An antibody that recognizes this part of a transglycosylase has to solve a mixed chemical problem. The surface combines helices, strands and loops, and it sets greasy and aromatic side chains among lysines and glutamates. A good partner must bury the first kind without stranding the second. Everything said here about structure and binding comes from computation; none of it has been measured at the bench.

The target, a transglycosylase sequence that may be a single domain of the protein: MKVTCKEGCNKEFTISRLKAKRLRDGIEKNYFTCPYCSKEYVSYYTDAAIRKEQKRLLNIEKKHEQTRKLELKEQYKRKYKMVFADIVKASDDLKARIESHANR

The binder is an antibody Fv made of two chains, VH and VL, each numbered here sequentially from its first residue. The starting design: VH: EVQLVESGGGLVQPGGSLRLSCAASGFSIDFYFIHWVRQAPGKGLEWVASILPIDDQISYADSVKGRFTISADTSKNTAYLQMNSLRAEDTAVYYCARSRPYHLGDGLAGAFDYWGQGTLVTVSS VL: DIQMTQSPSSLSASVGDRVTITCRASQSIGNLLAWYQQKPGSAPSLLIYSATLLLSGVPSRFSGSRSGTDFTLTISSLQPEDFATYYCQQTSYSPPYTFGQGTKVEIK

Folding the sequences together gives this model.
Amino acid sequence: MKVTCKEGCNKEFTISRLKAKRLRDGIEKNYFTCPYCSKEYVSYYTDAAIRKEQKRLLNIEKKHEQTRKLELKEQYKRKYKMVFADIVKASDDLKARIESHANR
Amino acid sequence: EVQLVESGGGLVQPGGSLRLSCAASGFSIDFYFIHWVRQAPGKGLEWVASILPIDDQISYADSVKGRFTISADTSKNTAYLQMNSLRAEDTAVYYCARSRPYHLGDGLAGAFDYWGQGTLVTVSS
Amino acid sequence: DIQMTQSPSSLSASVGDRVTITCRASQSIGNLLAWYQQKPGSAPSLLIYSATLLLSGVPSRFSGSRSGTDFTLTISSLQPEDFATYYCQQTSYSPPYTFGQGTKVEIK
């Protein structure tokens, strides 16, 4: 995959996959870098709490798919809705925090 | 096997109404966005509406707001588009498609990975 | 609303040619961009997600790239089955999920 480093050296380079880098406080940055000027291009952030809740959500969905009892399916849906809302809020808060510091 | 099948298209006069259905199989629509995307003859793709059933999150394009209503019946694993006050410019093939919410980290970054084959809506005098 | 400006609107090329299609976002969308292929009489199909990642089963001659708000789809060696219309789409967290106007690729 070819990209132009428009916010750095303006040279073309090839990426094969995104890199993941563990930052402080358990934050992961999913990004790629220009090989000529080292400019970073960040795609998204997660932290340990978000990753834990994402895993929990996927397990709830799996349990919902595996059960045939209607009442239990509804319990899993209610639990899913709560965890999903927490992930959305945490993700938005994390992005805002990181981008606020970067603007300073 | 993931599949989406649209139905309910047809010929209707201006000011008329139609209800489109998007029947899903191979996955539960509860946990996915279901989208309606239309394509006028010889034209490009235009996003129309979306629903995420588990969160009751609904959105519309400005061009259809107030006239179209998206809904889902999760017990039938089916989404619907109720189209009222139809105009000639609503003439299009209507596709349904799905996407995974981006925040889950297990999807395709919000991309629409499965599409139905479309249903034709013709609004003509 | 985020506008997606796609160019060219159409092109003609020979089998074996390198084809480049561009898409520009009116504001930053990060890598939240998808590319679709639509063959005549068929629904669109996903080629590329997250601007640069090929969907499993898509031929390796397809590639996506990003430079700021400029995105490119490249077909390294055009094949007869690549006659189609190609669309970019921004896939951000919130609607509208805007498409580019499309690029029709015609094989000479």

In the starting model, VH lies mainly over the target's helices. Phe31 in CDR-H1 packs against Glu61, His64 and Tyr80, while Asp30 beside it forms a salt bridge with Lys77. Ile54 in CDR-H2 rests on Lys77 and Tyr80. In CDR-H3, Arg100 pairs with Glu61, and Pro101 and Leu104 both reach Phe84. VL makes fewer contacts, among them Asn31 with Ser43 and Thr52 with Met1. This is the first working design.

Trial 1 makes two substitutions in VH, Asp55Phe in CDR-H2 and His103Ile in CDR-H3. Predicted binding is about unchanged, and the working design stays as it is. Asp55 lies only at the margin of the target's Lys81 and Phe84; Phe55 packs on Phe84. His103 contacts Val88 and hydrogen-bonds to Gln54 through its backbone; Ile103 keeps that bond but turns to Phe84 and Ile87. The whole pose shifts as well, and the contacts alone do not show why the added greasy surface brings no net gain.

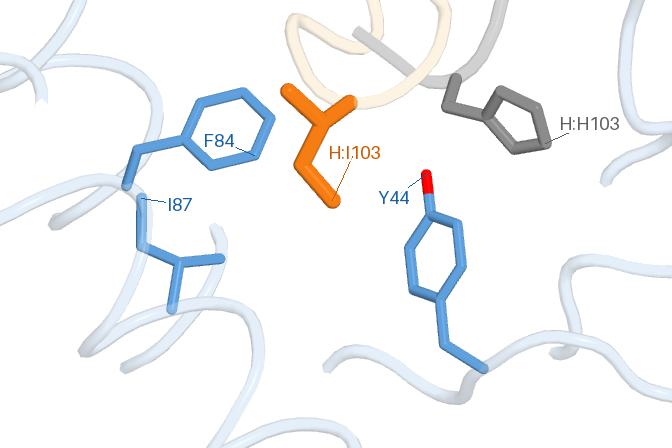
VH His103Ile near the target's Tyr44, Phe84 and Ile87, with the old side chain in gray, the new one in orange and the target's residues in blue. Each close-up shows one of several predicted models, with close polar atoms joined by dashes; the text goes by what most predictions agree on, which may be fewer bonds.

Trial 2 tests Asp30Tyr in CDR-H1 of VH. Predicted binding is weaker, so Asp30 is kept. The aspartate's salt bridge with the target's Lys77 is the contact at stake. Tyrosine carries no negative charge to replace it, which probably contributes to the loss, although the model finds no reliable placement for the variant.

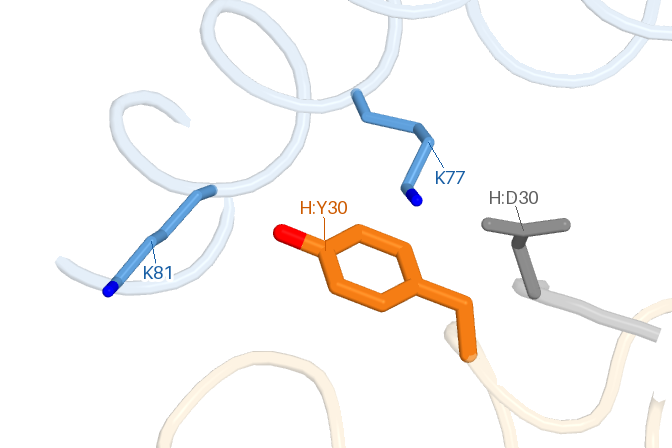
VH Asp30Tyr beside the target's Lys77 and Lys81.

Trial 3 pairs Ser28Val with Asp30Gly, both in CDR-H1 of VH. Predicted binding is much weaker, and neither substitution is carried forward. Ser28 sits at the edge of the target's His64 and Glu65, whereas Asp30 holds the salt bridge with Lys77. Glycine has no side chain with which to keep that charge pairing, a likely part of the cost. The two changes arrive together, however, and the variant's pose is uncertain, so the loss cannot be divided between them.

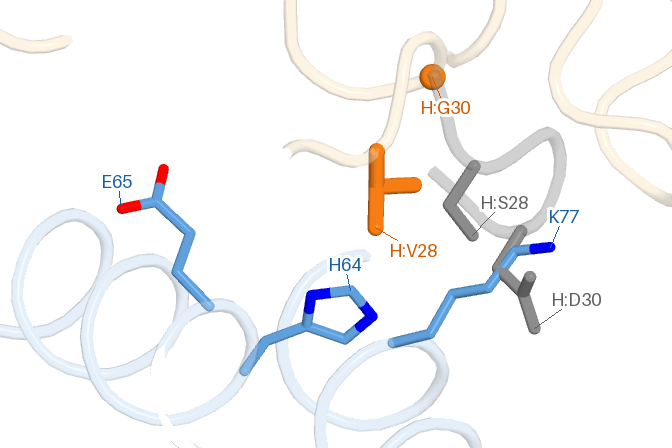
VH Ser28Val and Asp30Gly, with the target's His64, Glu65 and Lys77.

Trial 4 replaces an aromatic residue of CDR-H1 with an aliphatic one: Phe31Met in VH. Predicted binding is weaker, and the working design is retained. Phe31 lies against the target's Glu61, His64 and Tyr80. Methionine is also greasy, so hydrophobicity by itself does not seem to be enough here; the flat aromatic ring may be what suits this cluster. No dependable pose is available to show where Met31 goes.

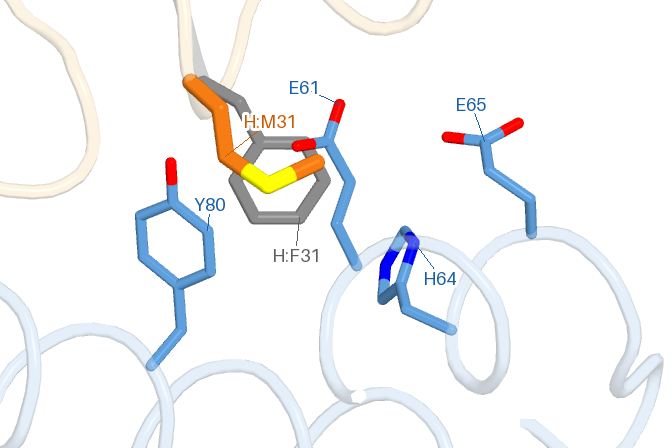
VH Phe31Met among the target's Glu61, His64, Glu65 and Tyr80.

Trial 5 turns to CDR-H3 of VH with His103Asp. Predicted binding is weaker, and His103 stays. The histidine packs on Val88 of the target while its backbone bonds to Gln54. An aspartate at this position would bring a negative charge up to a greasy valine, a plausible reason for the drop. The variant's own contacts cannot be read with confidence.

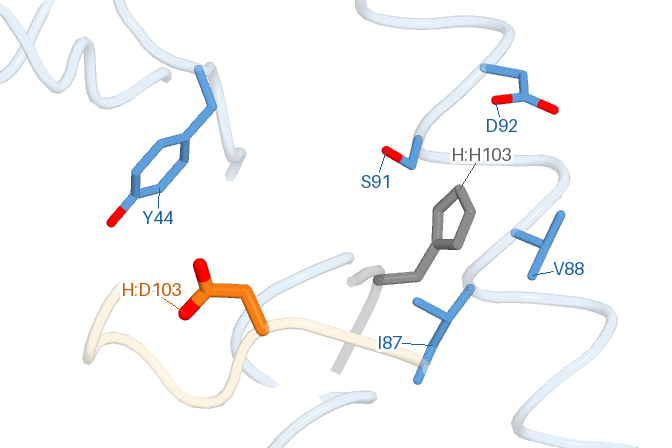
VH His103Asp near the target's Tyr44, Ile87, Val88, Ser91 and Asp92.

Trial 6 makes the substitution Pro101Gly, again in CDR-H3 of VH. Predicted binding is weaker, and the proline remains in the working design. Pro101 packs on the target's Phe84. Glycine offers no side chain to cover that aromatic ring, which probably accounts for some of the loss, though the variant has no trustworthy pose.

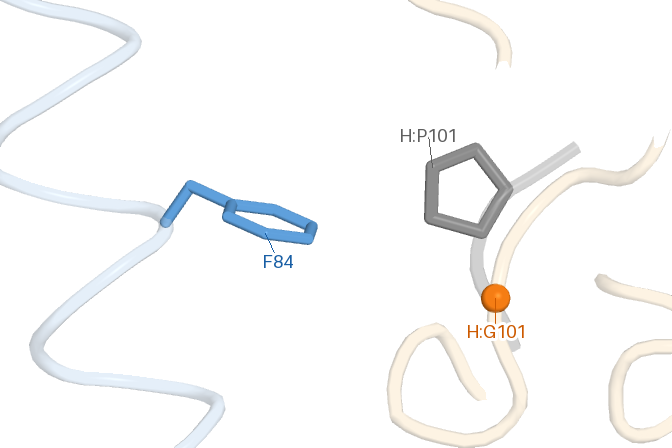
VH Pro101Gly facing the target's Phe84.

Trial 7 removes a single hydroxyl group with Tyr102Phe in CDR-H3 of VH. Predicted binding hardly changes, and the working design is left alone. Tyr102 packs on the target's Tyr44, a contact that Phe102 does not hold steadily. Elsewhere, Leu53 of VL gains contact with Met1, while Asp106 of VH loses Leu58. The contact with Tyr44 appears to contribute little.

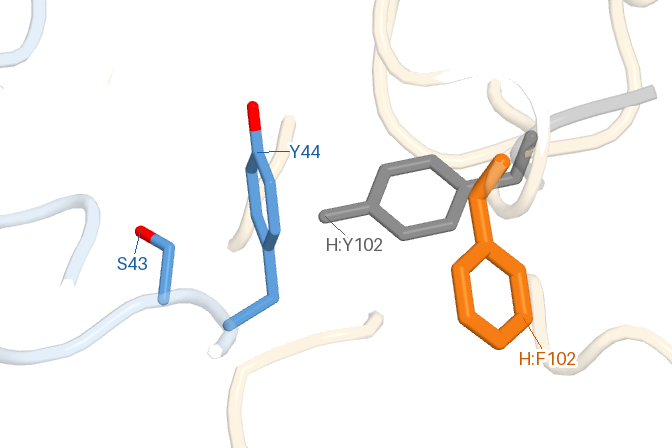
VH Tyr102Phe near the target's Ser43 and Tyr44.

Trial 8 puts a positive charge at the same place: Tyr102Lys in VH. Once more, predicted binding is about the same, and Tyr102 is kept. Lys102 has no lasting contact with the target, and the pose shifts. Since an aromatic residue and a charged one give similar results, this position seems permissive.

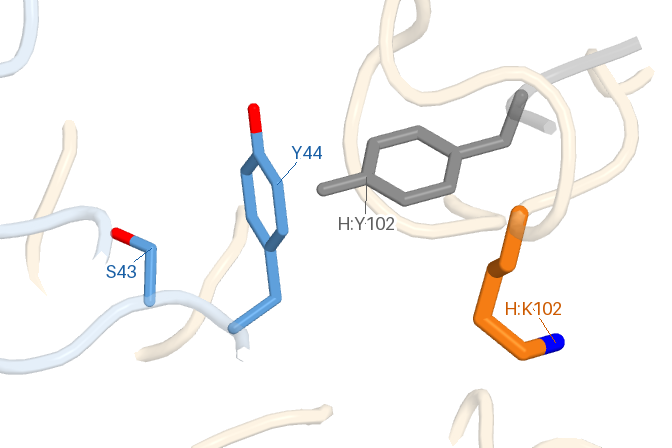
VH Tyr102Lys near the target's Ser43 and Tyr44.

Trial 9 examines CDR-H2 of VH with Ile54Thr. Predicted binding is weaker, and the working design keeps its isoleucine. Ile54 packs on the target's Lys77 and Tyr80. Threonine is smaller and more polar, so it likely offers less greasy surface to the tyrosine ring and the lysine's carbon chain. Its actual placement is unresolved.

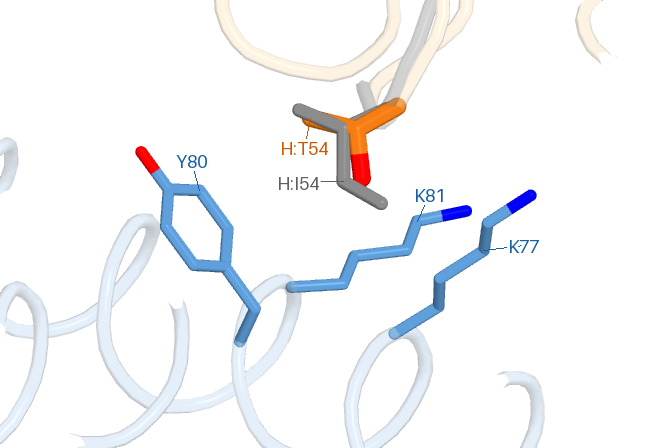
VH Ile54Thr beside the target's Lys77, Tyr80 and Lys81.

Trial 10 takes up Asp55Phe in CDR-H2 of VH, this time without a change at position 103. Predicted binding is stronger, and Phe55 enters the working design. Where Asp55 only skirts the target's Lys81 and Phe84, Phe55 packs on both, and neighboring Ile54 also reaches Lys81. Asp106 gives up its contact with Leu58. A greasy aromatic side chain probably suits Phe84 better than a charged one. Set beside trial 1, the result suggests that His103Ile offsets the benefit there.

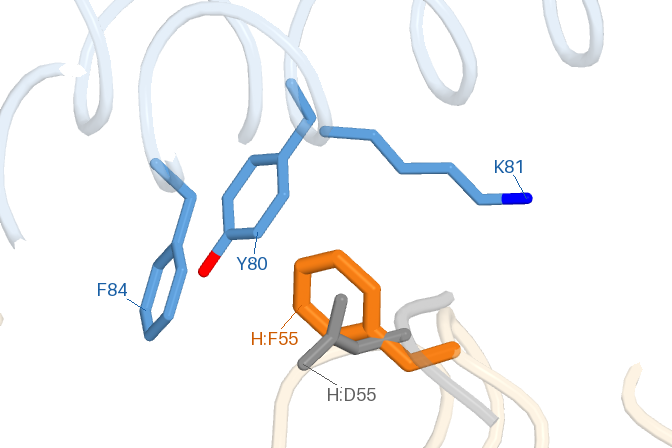
VH Asp55Phe with the target's Tyr80, Lys81 and Phe84.

Trial 11 combines Ser28Leu in CDR-H1 with Gly105Ser in CDR-H3, both in VH. Predicted binding is weaker, and both original residues stay. Leu28 packs on the target's Glu65, just as Ser28 does. Ser105 remains peripheral, near Gln54 and Leu58. The pose shifts, but the listed contacts do not explain the decline, nor can it be assigned to either substitution.

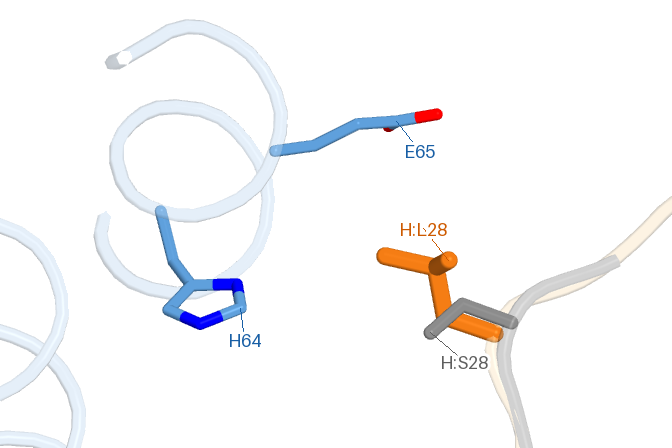
VH Ser28Leu near the target's His64 and Glu65.

Trial 12 moves to CDR-L2 of VL, where Thr52Trp and Leu53Phe are made together. Predicted binding is much stronger, and both substitutions join the working design. Thr52 and Leu53 merely graze the target, at Phe32 and Ser43 respectively. Trp52 packs on Val3, Phe32 and Tyr41, and Phe53 on Met1, Leu18 and Ser43. In the VL framework, the Ser65 side chain gains a hydrogen bond to the backbone of Thr4, and the Gly68 backbone gains one to Glu7. Large aromatic side chains probably match this greasy strand surface well, but this trial cannot say how much each contributes.

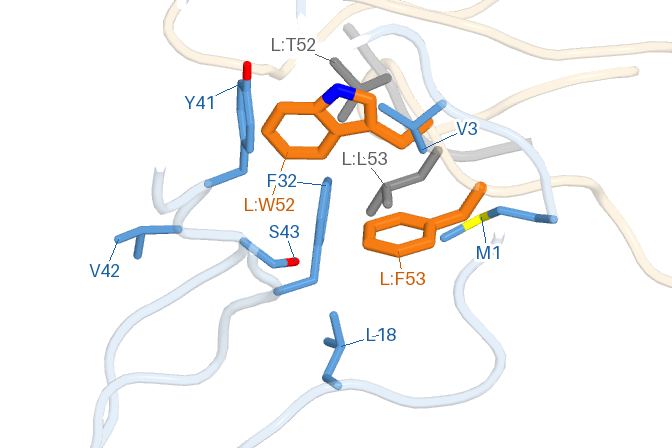
VL Thr52Trp and Leu53Phe against the target's Met1, Val3, Leu18, Phe32, Tyr41, Val42 and Ser43.

Trial 13 repeats Asp30Tyr in VH, now in the improved background. Predicted binding is much weaker, and Asp30 is retained. In this pose the aspartate only skims the target's His64, and no salt bridge with Lys77 is seen, so its direct contacts do not account for so large a loss. Losing a negative charge near lysines may still matter, but the variant's pose is too uncertain to settle the point.

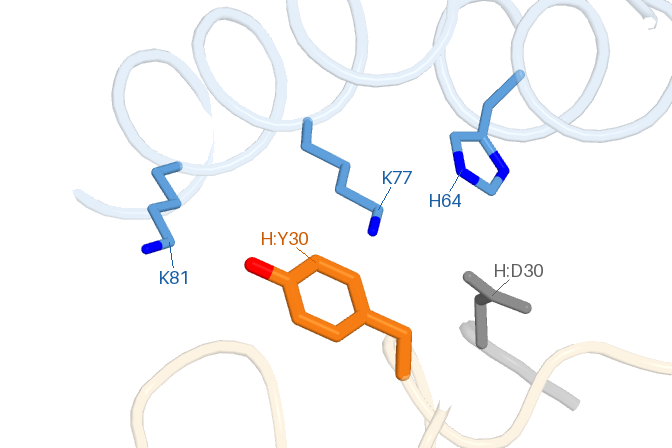
VH Asp30Tyr near the target's His64, Lys77 and Lys81.

Trial 14 likewise returns to Ile54Thr in VH. Predicted binding is much weaker, and Ile54 stays in place. The isoleucine still packs on the target's Lys77 and Tyr80, and the smaller, more polar threonine again probably covers them less well. No firm pose emerges for the variant.

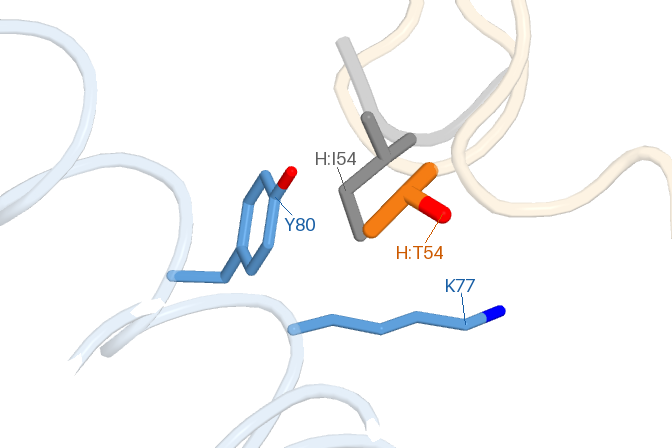
VH Ile54Thr beside the target's Lys77 and Tyr80.

Trial 15 changes the CDR-H2 aromatic to an aliphatic residue, Phe55Leu in VH. Predicted binding is stronger, and Leu55 becomes part of the working design. Phe55 packs on the target's Lys81 and Phe84; Leu55 keeps both and adds Tyr80. Around it, Phe31 gains Glu65, Ile54 gains His64, and Asp56 forms a salt bridge with Lys77. The smaller greasy side chain may let these neighbors settle closer to the target.

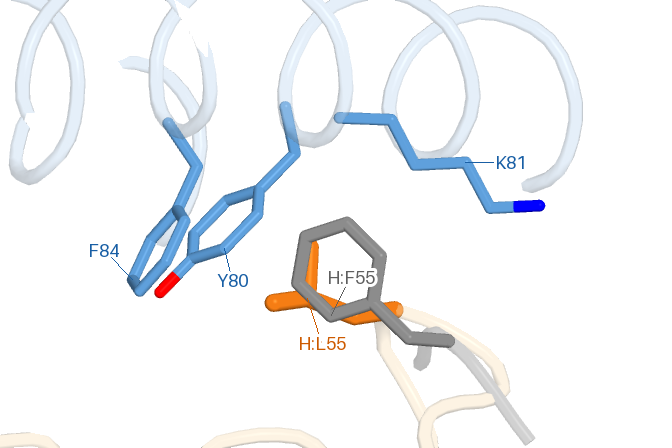
VH Phe55Leu with the target's Tyr80, Lys81 and Phe84.

Trial 16 leaves Phe53 in place and tests Trp52Ser in VL. Predicted binding is much weaker, and the tryptophan is kept. Trp52 covers the target's Val3, Phe32, Tyr41 and Val42, whereas Ser52 packs only on Met1. Phe53 loses Met1 and Ser43, and Asn31 exchanges its hydrogen bond to the Ser43 backbone for a different one to the same residue. A small polar side chain most likely leaves the greasy patch poorly covered.

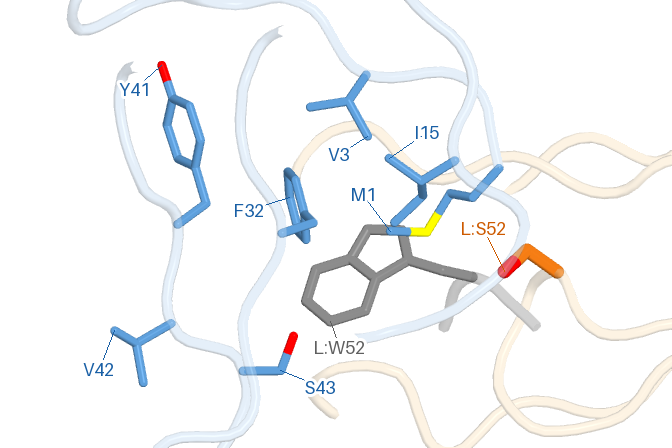
VL Trp52Ser near the target's Met1, Val3, Ile15, Phe32, Tyr41, Val42 and Ser43.

Trial 17 introduces Asp106Pro in CDR-H3 of VH. Predicted binding is about the same, and Asp106 stays. The aspartate only brushes the target's Leu58, while Pro106 packs on Tyr44. Exchanging one modest contact for another may explain why so little changes.

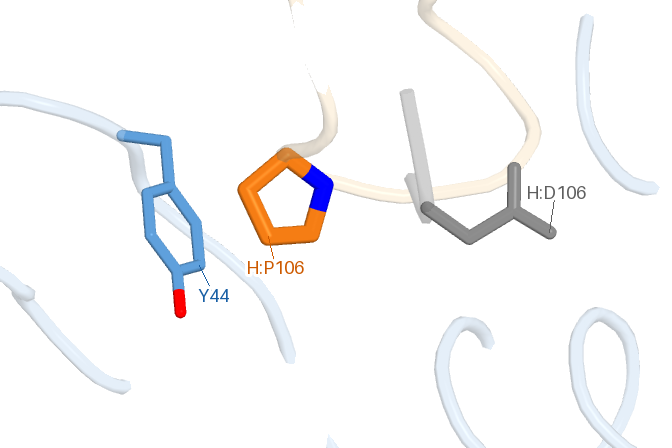
VH Asp106Pro near the target's Tyr44.

Trial 18 restores the original residue at position 52 of VL, Trp52Thr, with Phe53 still present. Predicted binding is much weaker, and Trp52 is retained. Thr52 makes no stable contact with the target. Three other VL contacts disappear too: the Arg18 salt bridge with Glu12, the Asn31 bond to the Ser43 backbone, and the packing of Phe53 on Met1. As with serine, a small polar residue probably cannot fill the tryptophan's place.

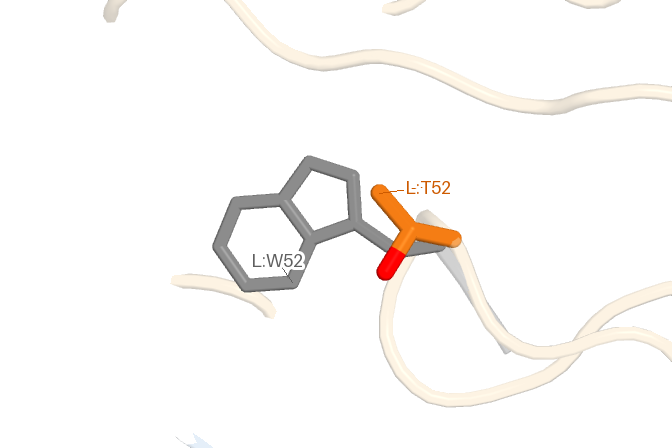
VL Trp52Thr, with no target residue close enough to be drawn.

The best design overall is the one produced by trial 15. It carries Leu55 in VH and Trp52 and Phe53 in VL, and its predicted binding is much stronger than that of the starting design: VH: EVQLVESGGGLVQPGGSLRLSCAASGFSIDFYFIHWVRQAPGKGLEWVASILPILDQISYADSVKGRFTISADTSKNTAYLQMNSLRAEDTAVYYCARSRPYHLGDGLAGAFDYWGQGTLVTVSS VL: DIQMTQSPSSLSASVGDRVTITCRASQSIGNLLAWYQQKPGSAPSLLIYSAWFLLSGVPSRFSGSRSGTDFTLTISSLQPEDFATYYCQQTSYSPPYTFGQGTKVEIK

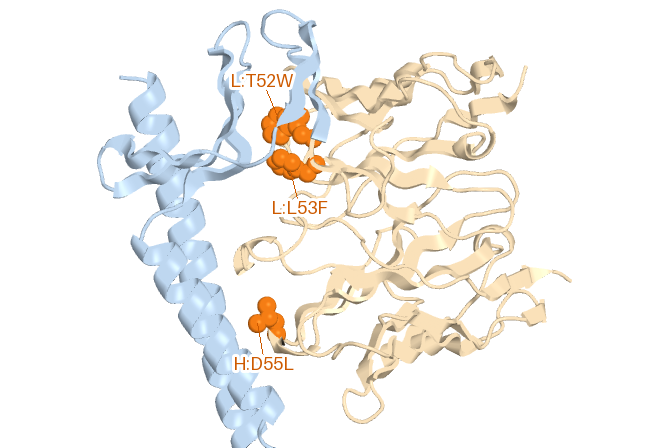
The whole final complex, with the target in pale blue, the binder in pale orange and the side chains that differ from the start as orange spheres.

What the predictions favor is a binder that grips this target from two sides. On the VL side, position 52 wants a large aromatic residue: tryptophan spans Val3, Phe32, Tyr41 and Val42, and both serine and threonine there are costly. Phe53 adds contacts with Met1, Ile15, Leu18 and Ser43, but its own share of the gain is never isolated.

On the VH side, the predictions favor greasy residues at the tip of CDR-H2. Isoleucine outperforms threonine at position 54, and at position 55 leucine is favored over phenylalanine, which in turn is favored over aspartate. Phe31 is preferred to methionine beside Glu61, His64 and Tyr80, and Pro101 to glycine over Phe84. At position 103, histidine is the safer choice: aspartate weakens predicted binding, and isoleucine appears to bring no help.

Charge needs more caution. Asp30 is best left alone, since every replacement tried there accompanies a loss, yet the final model places it near Glu65, a like charge, so its role remains unclear. Asp56 with Lys77 and Lys81, Arg100 with Glu61, and VL Arg18 with Glu12 form sensible opposite-charge pairs, though none is tested by substitution. Changes at VH positions 28 and 105 appear only in unfavorable combinations, so their separate effects are unknown. Positions 102 and 106 tolerate the changes tried and offer little to gain. Above all, the predictions advise against small polar residues where the target presents its greasy surface, and against giving up well-packed side chains at the center of the VH contact.